Side-chain changes in a minibinder against MraZ

The target is the bacterial transcriptional regulator MraZ.

Target sequence: MFVGTFEHSLDDKGRVVLPSTFRSYVADRGFLSKLDGCLGLWTPEEFETVASLLRDRVREGQVSSDALRVFAADAAEVRPDSQGRISIPQRLRDFAGFERDLIVNGRLDRIEIWSVDRWNDVATTADQNLADAVVDLGI

Starting binder sequence: SNGLSFSENLRAVLRGIYEIELKELKGLKDLLEALLENAEKAGDKEAAAKYRRAARNLQALIEETERKIQ

Modelled complex:
């Protein structure tokens, strides 16, 4: 479970350090995907859960097979380096409108990565207040 | 009409993702409400205040996620 909001920066090679509390969950690898105005970063298990749901929805006619194919084709496997940095492909940085300053935000089943400007348009204090309470719960 | 744009296709995929998230958020809210009840029974006012705030914030996230599904 991912919680908390962290301000980080892209380096000149398009890498961002992951918060230390998130690193162990994607230590071997993670998957970046396009979301609404941001990127999702998923554990392999959670990415497969989402992919399985979407395949079922294609089978049921609720999502087109082309939409699922494009979503999967736009995704990227990433492997954090020894410093906990992931390289974000240029096409995904362009999609999310990334400049230098980024927000890395826990969203329970996934990590979200936002440009600071887009985050300021959507952010509330609810995420941080929830994160504080979840830490106290120890879950 | 004549098929979905790329943005409309992405929204359909995202709706499925948000439905998974919504189910998880509602389960966590149920847990927080049970913990709040236990804290109130125990007279633990500090814990009860924390759980009450968390439940309000979680409800706001649930409502945001419901709007994304619309």
């Amino acid at each position: 479970m991912f919680v908390g909001t962290f301000e980080h920066s892209l380096d000149d090679k398009g890498r961002v350090v992951l918060p230390s509390t998130f690193r162990s969950y994607v230590a071997d690898r993670g998957f970046l995907s396009k979301l609404d105005g941001c990127l999702g970063l998923w554990t392999p298990e959670e990415f497969e859960t989402v992919a399985s749901l979407l395949r079922d929805r294609v089978r049921e006619g609720q999502v087109s097979s082309d939409a699922l194919r494009v979503f999967a084709a736009d995704a990227a496997e990433v492997r954090p380096d020894s410093q906990g940095r992931i390289s974000i492909p240029q096409r995904l940085r362009d999609f999310a409108g990334f400049e230098r300053d980024l927000i890395v935000n826990g969203r329970l089943d996934r990590i979200e990565i936002w440009s600071v400007d887009r985050w300021n348009d959507v952010a509330t204090t609810a995420d941080q207040n929830l994160a504080d309470a979840v830490v106290d719960l120890g879950i | 009409s004549n098929g979905l744009s790329f943005s409309e296709n992405l929204r359909a995929v995202l709706r499925g993702i948000y439905e998974i998230e919504l189910k998880e958020l509602k389960g966590l809210k149920d847990l927080l409400e049970a913990l709040l009840e236990n804290a109130e029974k125990a007279g633990d006012k500090e814990a009860a205040a924390k759980y009450r705030r968390a439940a309000r914030n979680l409800q706001a996230l649930i409502e945001e996620t419901e709007r994304k599904i619309q």

Every structure and every effect on binding described here is a computed prediction, not a measurement.

Step 1. For Ala12Asp with Glu64Asp in the starting binder, the predicted effect on binding is null. On the binder's first helix, Ala12 only grazes target Val63, and the aspartate adds an equally faint contact with target Ser64. On the second helix, Glu64 has no steady partner, whereas Asp64 rests against target Ala126. Neither new carboxylate forms a salt bridge. The starting design remains the template, the best design so far, on which the next mutation is made.

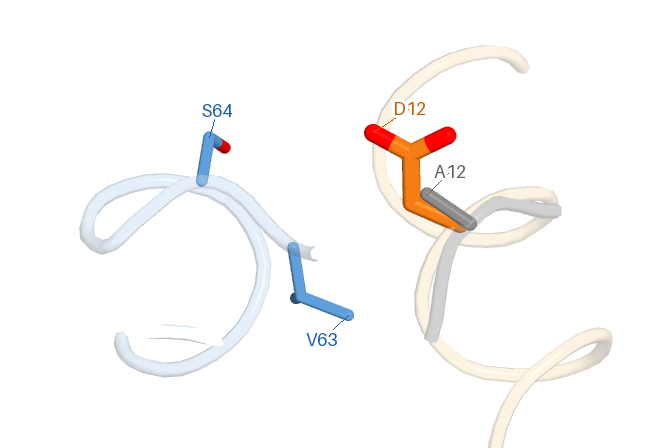
Ala12Asp, with the old side chain in gray, the new one in orange, and target Val63 and Ser64 in blue. Each close-up shows one of several predicted models, with close polar atoms joined by dashes; a bond that most other predictions lack is treated as absent in the text.

Step 2. With Leu14Met, modelled binding rises. Both side chains lie against target Leu35 and Asp36 from the first helix, but the surrounding contacts shift. Binder Phe6 now meets target Phe95, binder Leu10 meets target Leu35, and binder Ile17 trades target Phe71 for Arg110, while binder Val13 leaves target Ala67. Flexible, unbranched methionine may let the helix settle more comfortably. Met14 enters the template.

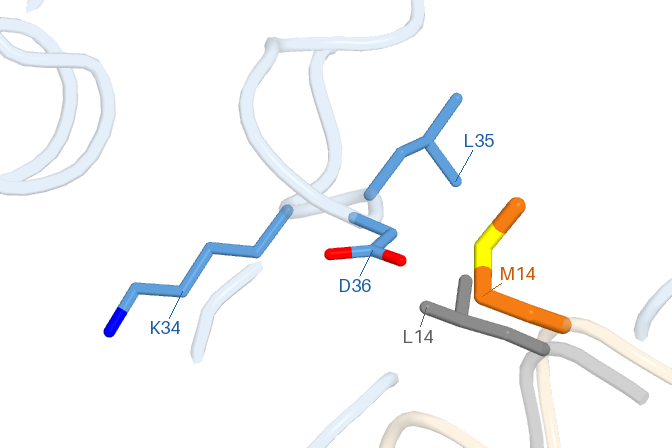
Leu14Met beside target Lys34, Leu35 and Asp36.

Step 3. The prediction for Glu24Lys is that binding stays flat. Glu24, on the binder's first helix, lies near two like charges, target Glu46 and Asp109. Lysine forms salt bridges with both, although binder Ile17 loses its contact with target Arg110. Salt bridges often barely repay the cost of taking charged groups out of water, which may be the case here. The template keeps Glu24.

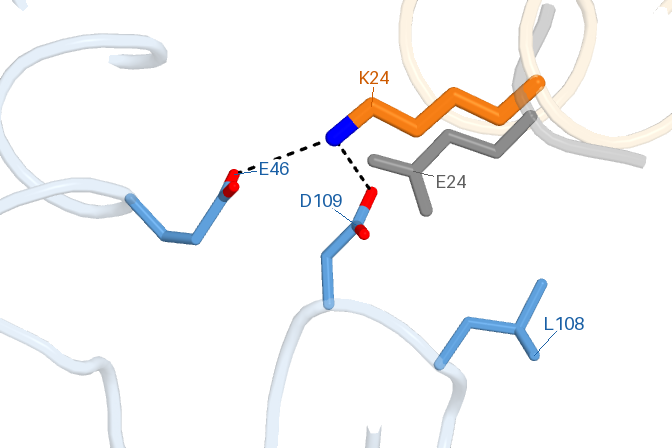
Glu24Lys with target Glu46, Leu108 and Asp109.

Step 4. Glu64Asp, placed alone in the template, seems inconsequential for predicted binding. In this template, binder Glu64 makes a hydrogen bond to target Thr124. Aspartate, one methylene shorter, loses it and only brushes target Ala126, suggesting that this bond is worth little by itself. Glu64 is retained.

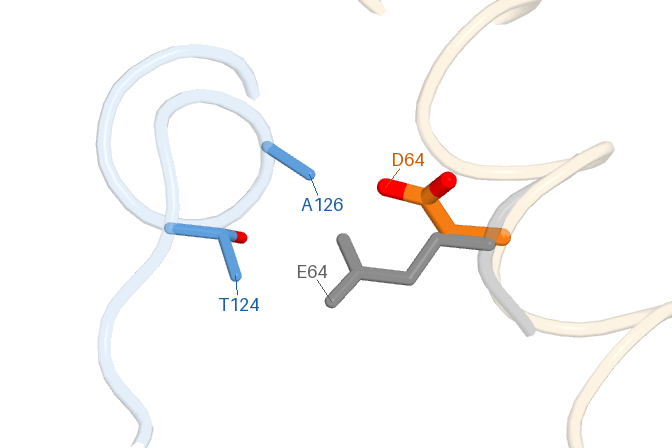
Glu64Asp near target Thr124 and Ala126.

Step 5. The computed effect of Phe6Val on binding is negligible. The aromatic ring, near the start of the binder's first helix, leans on target Phe95, while the smaller valine finds no lasting partner. This contact is therefore probably dispensable. The template is unchanged.

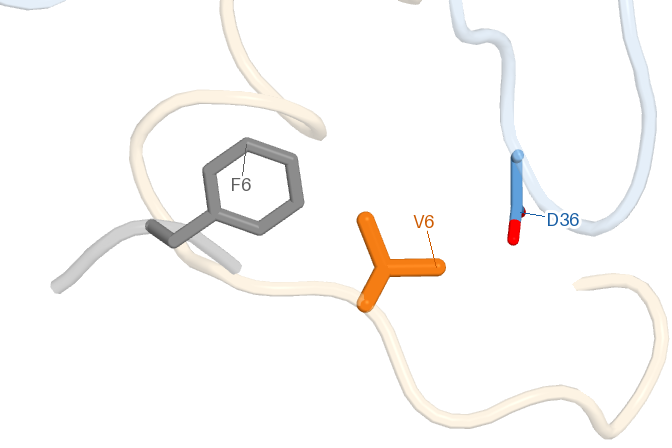
Phe6Val near target Asp36, with the old binder superimposed on the new pose.

Step 6. When Val13Trp and Ala60Thr are tried together, modelled binding drops. Val13, on the first helix, fits against the target's hydrophobic Leu54 and Phe71. Tryptophan keeps both contacts and extends to target Lys34, and binder Phe6 picks up target Val70. On the second helix, position 60 merely exchanges a faint contact with target Asn129 for one with Ala126. Crowding by the large indole ring is a plausible cause, but the two mutations are not tested separately. Neither is kept.

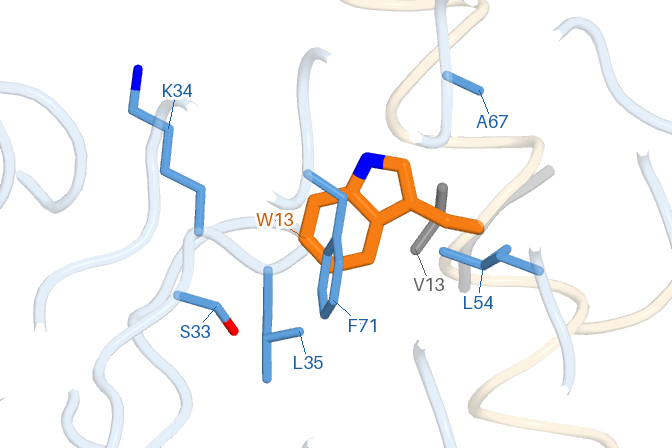
Val13Trp among target Lys34, Leu35, Leu54, Ala67 and Phe71.

Step 7. For Asn9Ser with Lys68Gln, the prediction is that binding stays level. On the first helix, Asn9 touches target Ala67, whereas serine lies against target Asp66 and Val70. Nearby, binder Phe6 gains target Val70, and binder Val13 moves from target Leu54 to Ala67. At the end of the second helix, Gln68 removes a positive charge near target Arg107 but makes no steady contact. The changes may be individually small or may cancel, and the template stands.

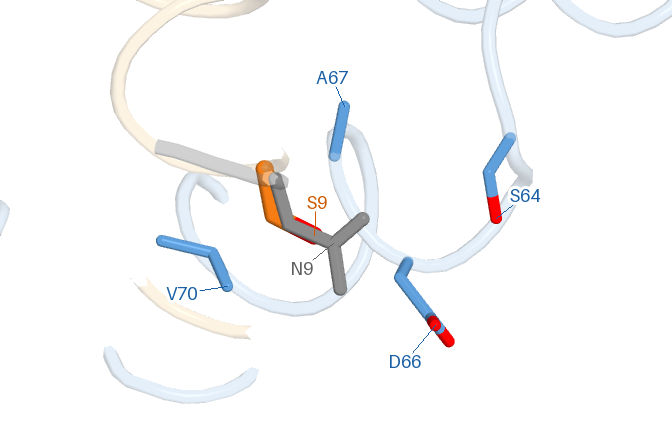
Asn9Ser with target Ser64, Asp66, Ala67 and Val70.

Step 8. Leu61Val appears favorable to predicted binding. Leu61, on the second helix, contacts target Ala126 and Leu130, and valine keeps both while adding target Asn129. Elsewhere, binder Asn9 gains a hydrogen bond to target Ser64, and binder Glu21 and Glu64 settle against target Arg107 and Thr124, respectively. Since a smaller side chain yields additional contacts, it probably lets the two proteins approach more closely. Val61 joins Met14 in the template.

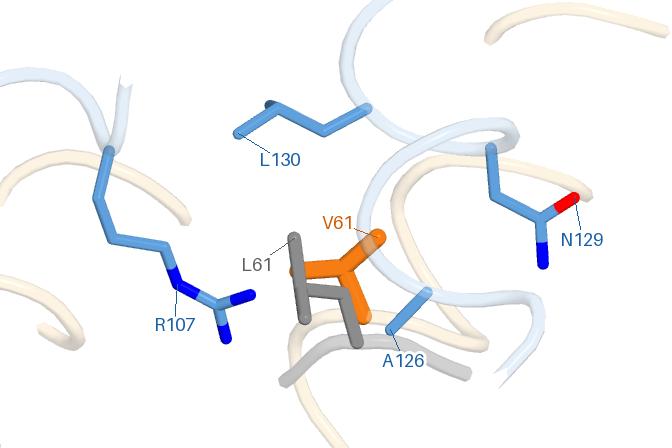
Leu61Val with target Arg107, Ala126, Asn129 and Leu130.

Step 9. The computed effect of Ala60Gly with Val61Leu on binding is unfavorable. Both binder positions lose touch with target Asn129. Binder Glu21 no longer rests on target Arg107, binder Glu64 loses its hydrogen bond to target Thr124, and binder Leu10 leaves target Asp36. Restoring leucine reverses the previous step and could suffice to explain the decline, though glycine may also weaken the helix. The template keeps Ala60 and Val61.

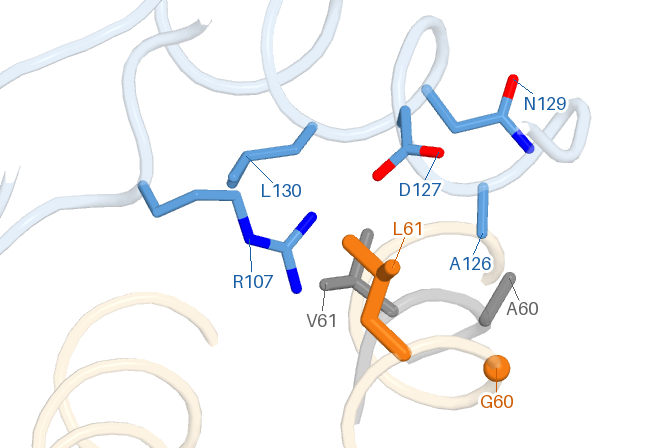
Val61Leu and Ala60Gly near target Arg107, Ala126, Asn129 and Leu130.

Step 10. With Glu24Gln and Leu32Ala, both on the first helix, modelled binding rises sharply. Neutral glutamine removes the like charge beside target Asp109 and lies against both that residue and target Leu108. Ala32 largely withdraws from target Leu137, which now contacts Tyr51 and Ala54 of the binder's second helix. Binder Ala54 leaves target Asp136, and binder Glu64 gains a salt bridge to target Arg107. Relief of repulsion is unlikely to be the whole explanation, since Glu24Lys also relieves it without benefit. Trimming Leu32 may give the second helix better access to the target, but neither mutation can be credited alone. Both enter the template.

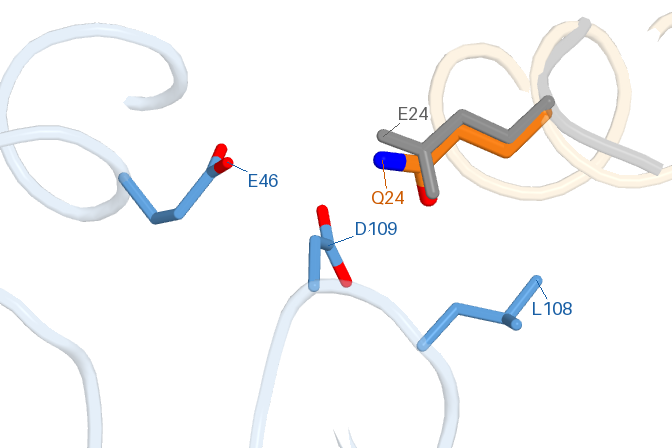
Glu24Gln beside target Glu46, Leu108 and Asp109.

Step 11. The prediction for Ile20Trp is essentially unchanged binding. Ile20, midway along the first helix, covers target Val50 and Leu53, while tryptophan covers target Thr49 and Leu53. Binder Leu10, Ile17 and Gln24 lose their respective contacts with target Asp36, Arg110 and Leu108. The site apparently accommodates a large ring without profiting from it, and Ile20 stays.

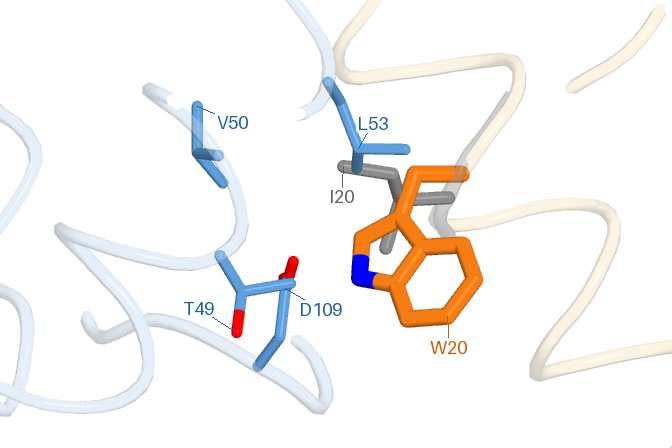
Ile20Trp with target Thr49, Val50, Leu53 and Asp109.

Step 12. Lys50Arg seems to make no difference to predicted binding. Either side chain reaches from the second helix to lie against target Asp136. Both are long and positively charged, so they presumably serve equally well. The template retains Lys50.

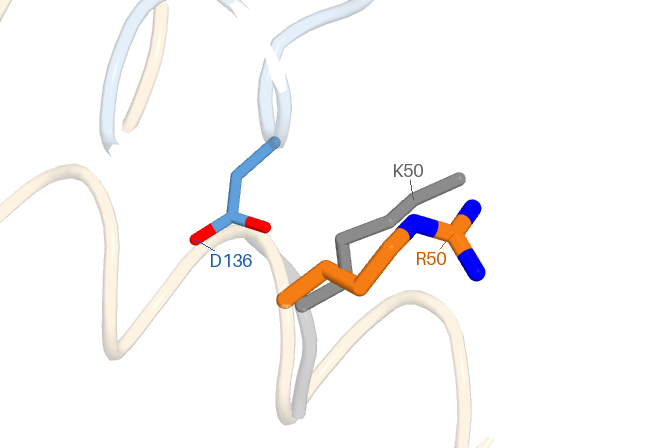
Lys50Arg beside target Asp136.

Step 13. For Asn2Ser, the computed effect on binding is null. This position lies in the binder's N-terminal loop, and both small polar residues only skim target Asp66, so there is probably little to gain or lose. The mutation is not carried forward.

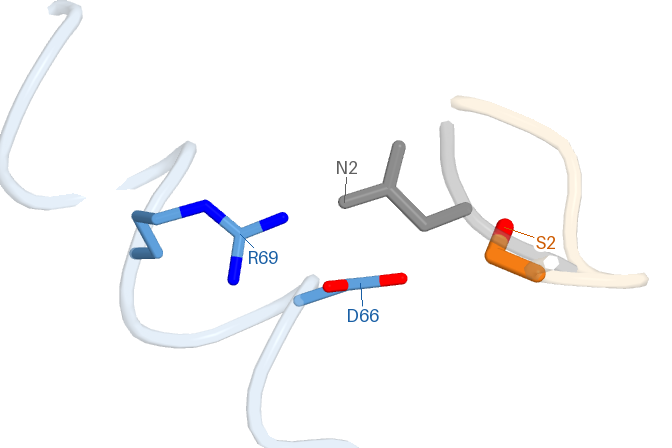
Asn2Ser near target Asp66 and Arg69.

Step 14. When Ala54Ser and Leu58Gly are tried on the second helix, modelled binding falls. Serine keeps alanine's contacts with target Ala133 and Leu137 and adds a hydrogen bond to the backbone of the former. Glycine, however, gives up most of leucine's contact with target Ala133. Some contacts form along the first helix, but binder Gln24 leaves target Leu108, binder Val61 leaves target Ala126, and binder Glu64 loses its salt bridge to target Arg107. Lost hydrophobic packing and a less stable helix may outweigh the new bond, although the serine could also contribute to the decline. Both mutations are discarded.

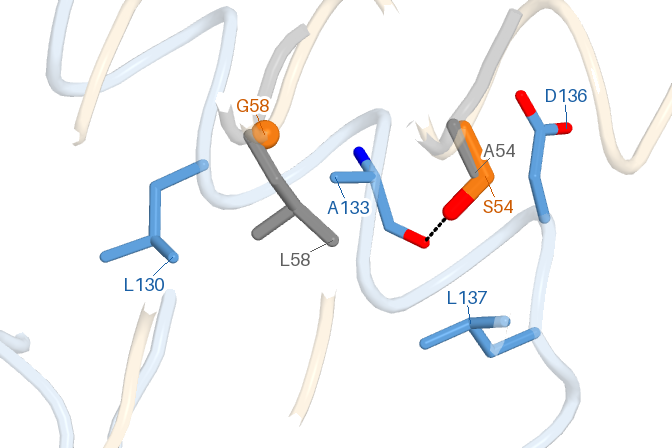
Ala54Ser and Leu58Gly with target Leu130, Ala133, Asp136 and Leu137.

Step 15. The prediction for Ala54Phe is that binding is far weaker. The methyl group of binder Ala54 sits against target Ala133 and Leu137. Phenylalanine touches these and target Asp136 as well, but binder Val61 parts from target Asn129, and target Arg107 loses both its packing against binder Glu21 and its salt bridge with binder Glu64. The ring probably acts as a wedge between the binder and target helices. The template keeps Ala54.

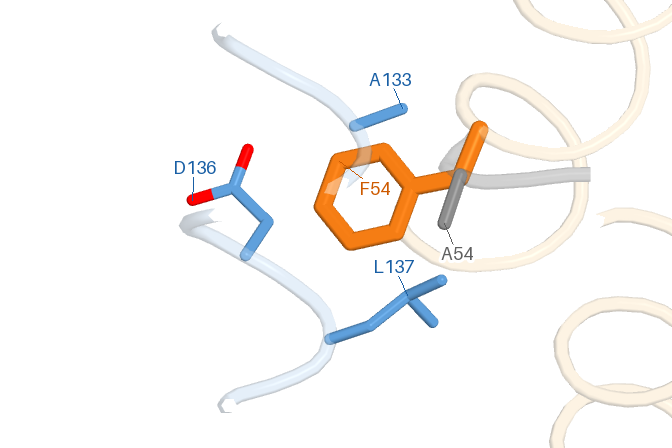
Ala54Phe beside target Ala133, Asp136 and Leu137.

Step 16. Glu19Lys with Asn57Tyr appears unfavorable to predicted binding. Glu19, on the first helix, forms a salt bridge with target Arg57, whereas lysine carries the same charge as that arginine and finds no steady partner. On the second helix, Asn57 contacts target Asn129, and tyrosine spreads further onto target Asp132 and Ala133. The bridge from binder Glu64 to target Arg107 is again lost. Charge reversal, added bulk or both could be responsible, and neither mutation is kept.

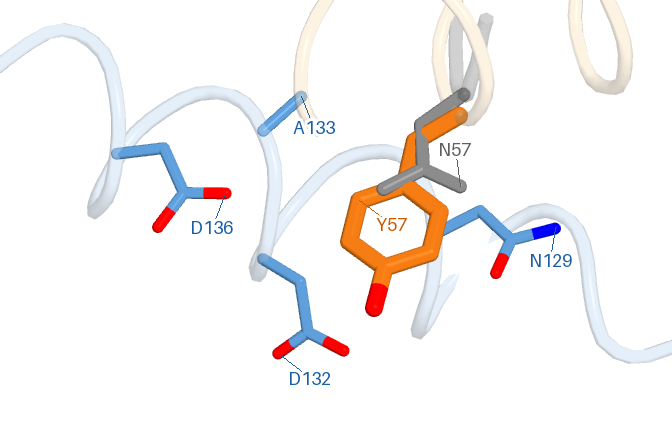
Asn57Tyr with target Asn129, Asp132, Ala133 and Asp136.

Step 17. The computed effect of Ala54Met on binding is strongly unfavorable. Like phenylalanine, methionine adds target Asp136 to alanine's contacts with target Ala133 and Leu137. Target Leu137 exchanges binder Tyr51 for binder Leu31, and binder Glu64 loses its bridge to target Arg107. A flexible chain thus fares much like a rigid ring, which points to size as the difficulty. The template is unchanged.

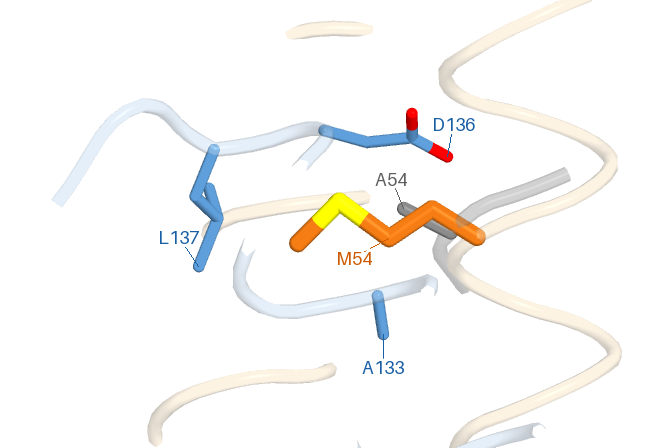
Ala54Met beside target Ala133, Asp136 and Leu137.

The best design of the series is the template from step 10, which carries Leu14Met, Glu24Gln, Leu32Ala and Leu61Val. It is predicted to bind far better than the starting design, and its interface is modelled with confidence.

Final binder sequence: SNGLSFSENLRAVMRGIYEIELKQLKGLKDLAEALLENAEKAGDKEAAAKYRRAARNLQAVIEETERKIQ

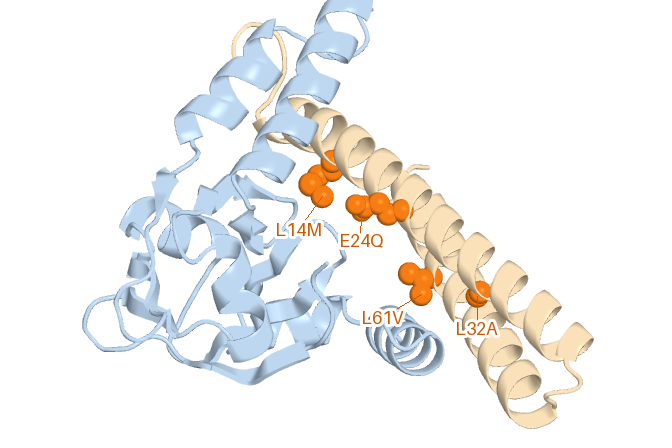
The final complex, with the target in pale blue, the binder in pale orange, and side chains that differ from the start as orange spheres.

Against MraZ, the predictions favor a first helix with a face of medium-sized hydrophobic residues: Leu10 and Met14 on target Leu35 and Asp36, Val13 on target Leu54 and Phe71, Ile17 on target Trp42 and Val50, and Ile20 on target Val50 and Leu53. Acidic binder residues meet the target's arginines, Glu19 pairing with Arg57, Glu21 with Arg107 and Arg110, and Glu64 with Arg107. Neutral Gln24, beside target Leu108 and Asp109, is favored in combination with the small Ala32.

Along the target helix from Ala126 to Leu137, the predictions favor a close fit, with alanine at binder position 54, valine at 61 and Leu58 between them. Bulk at position 54 is the clearest thing to avoid. Glycine in the second helix, tryptophan at 13, lysine at 19 and tyrosine at 57 also warrant caution, though each is seen only in a double mutant. Added contacts or salt bridges do not by themselves improve predicted binding, and each side chain is best judged by how the rest of the interface fits around it.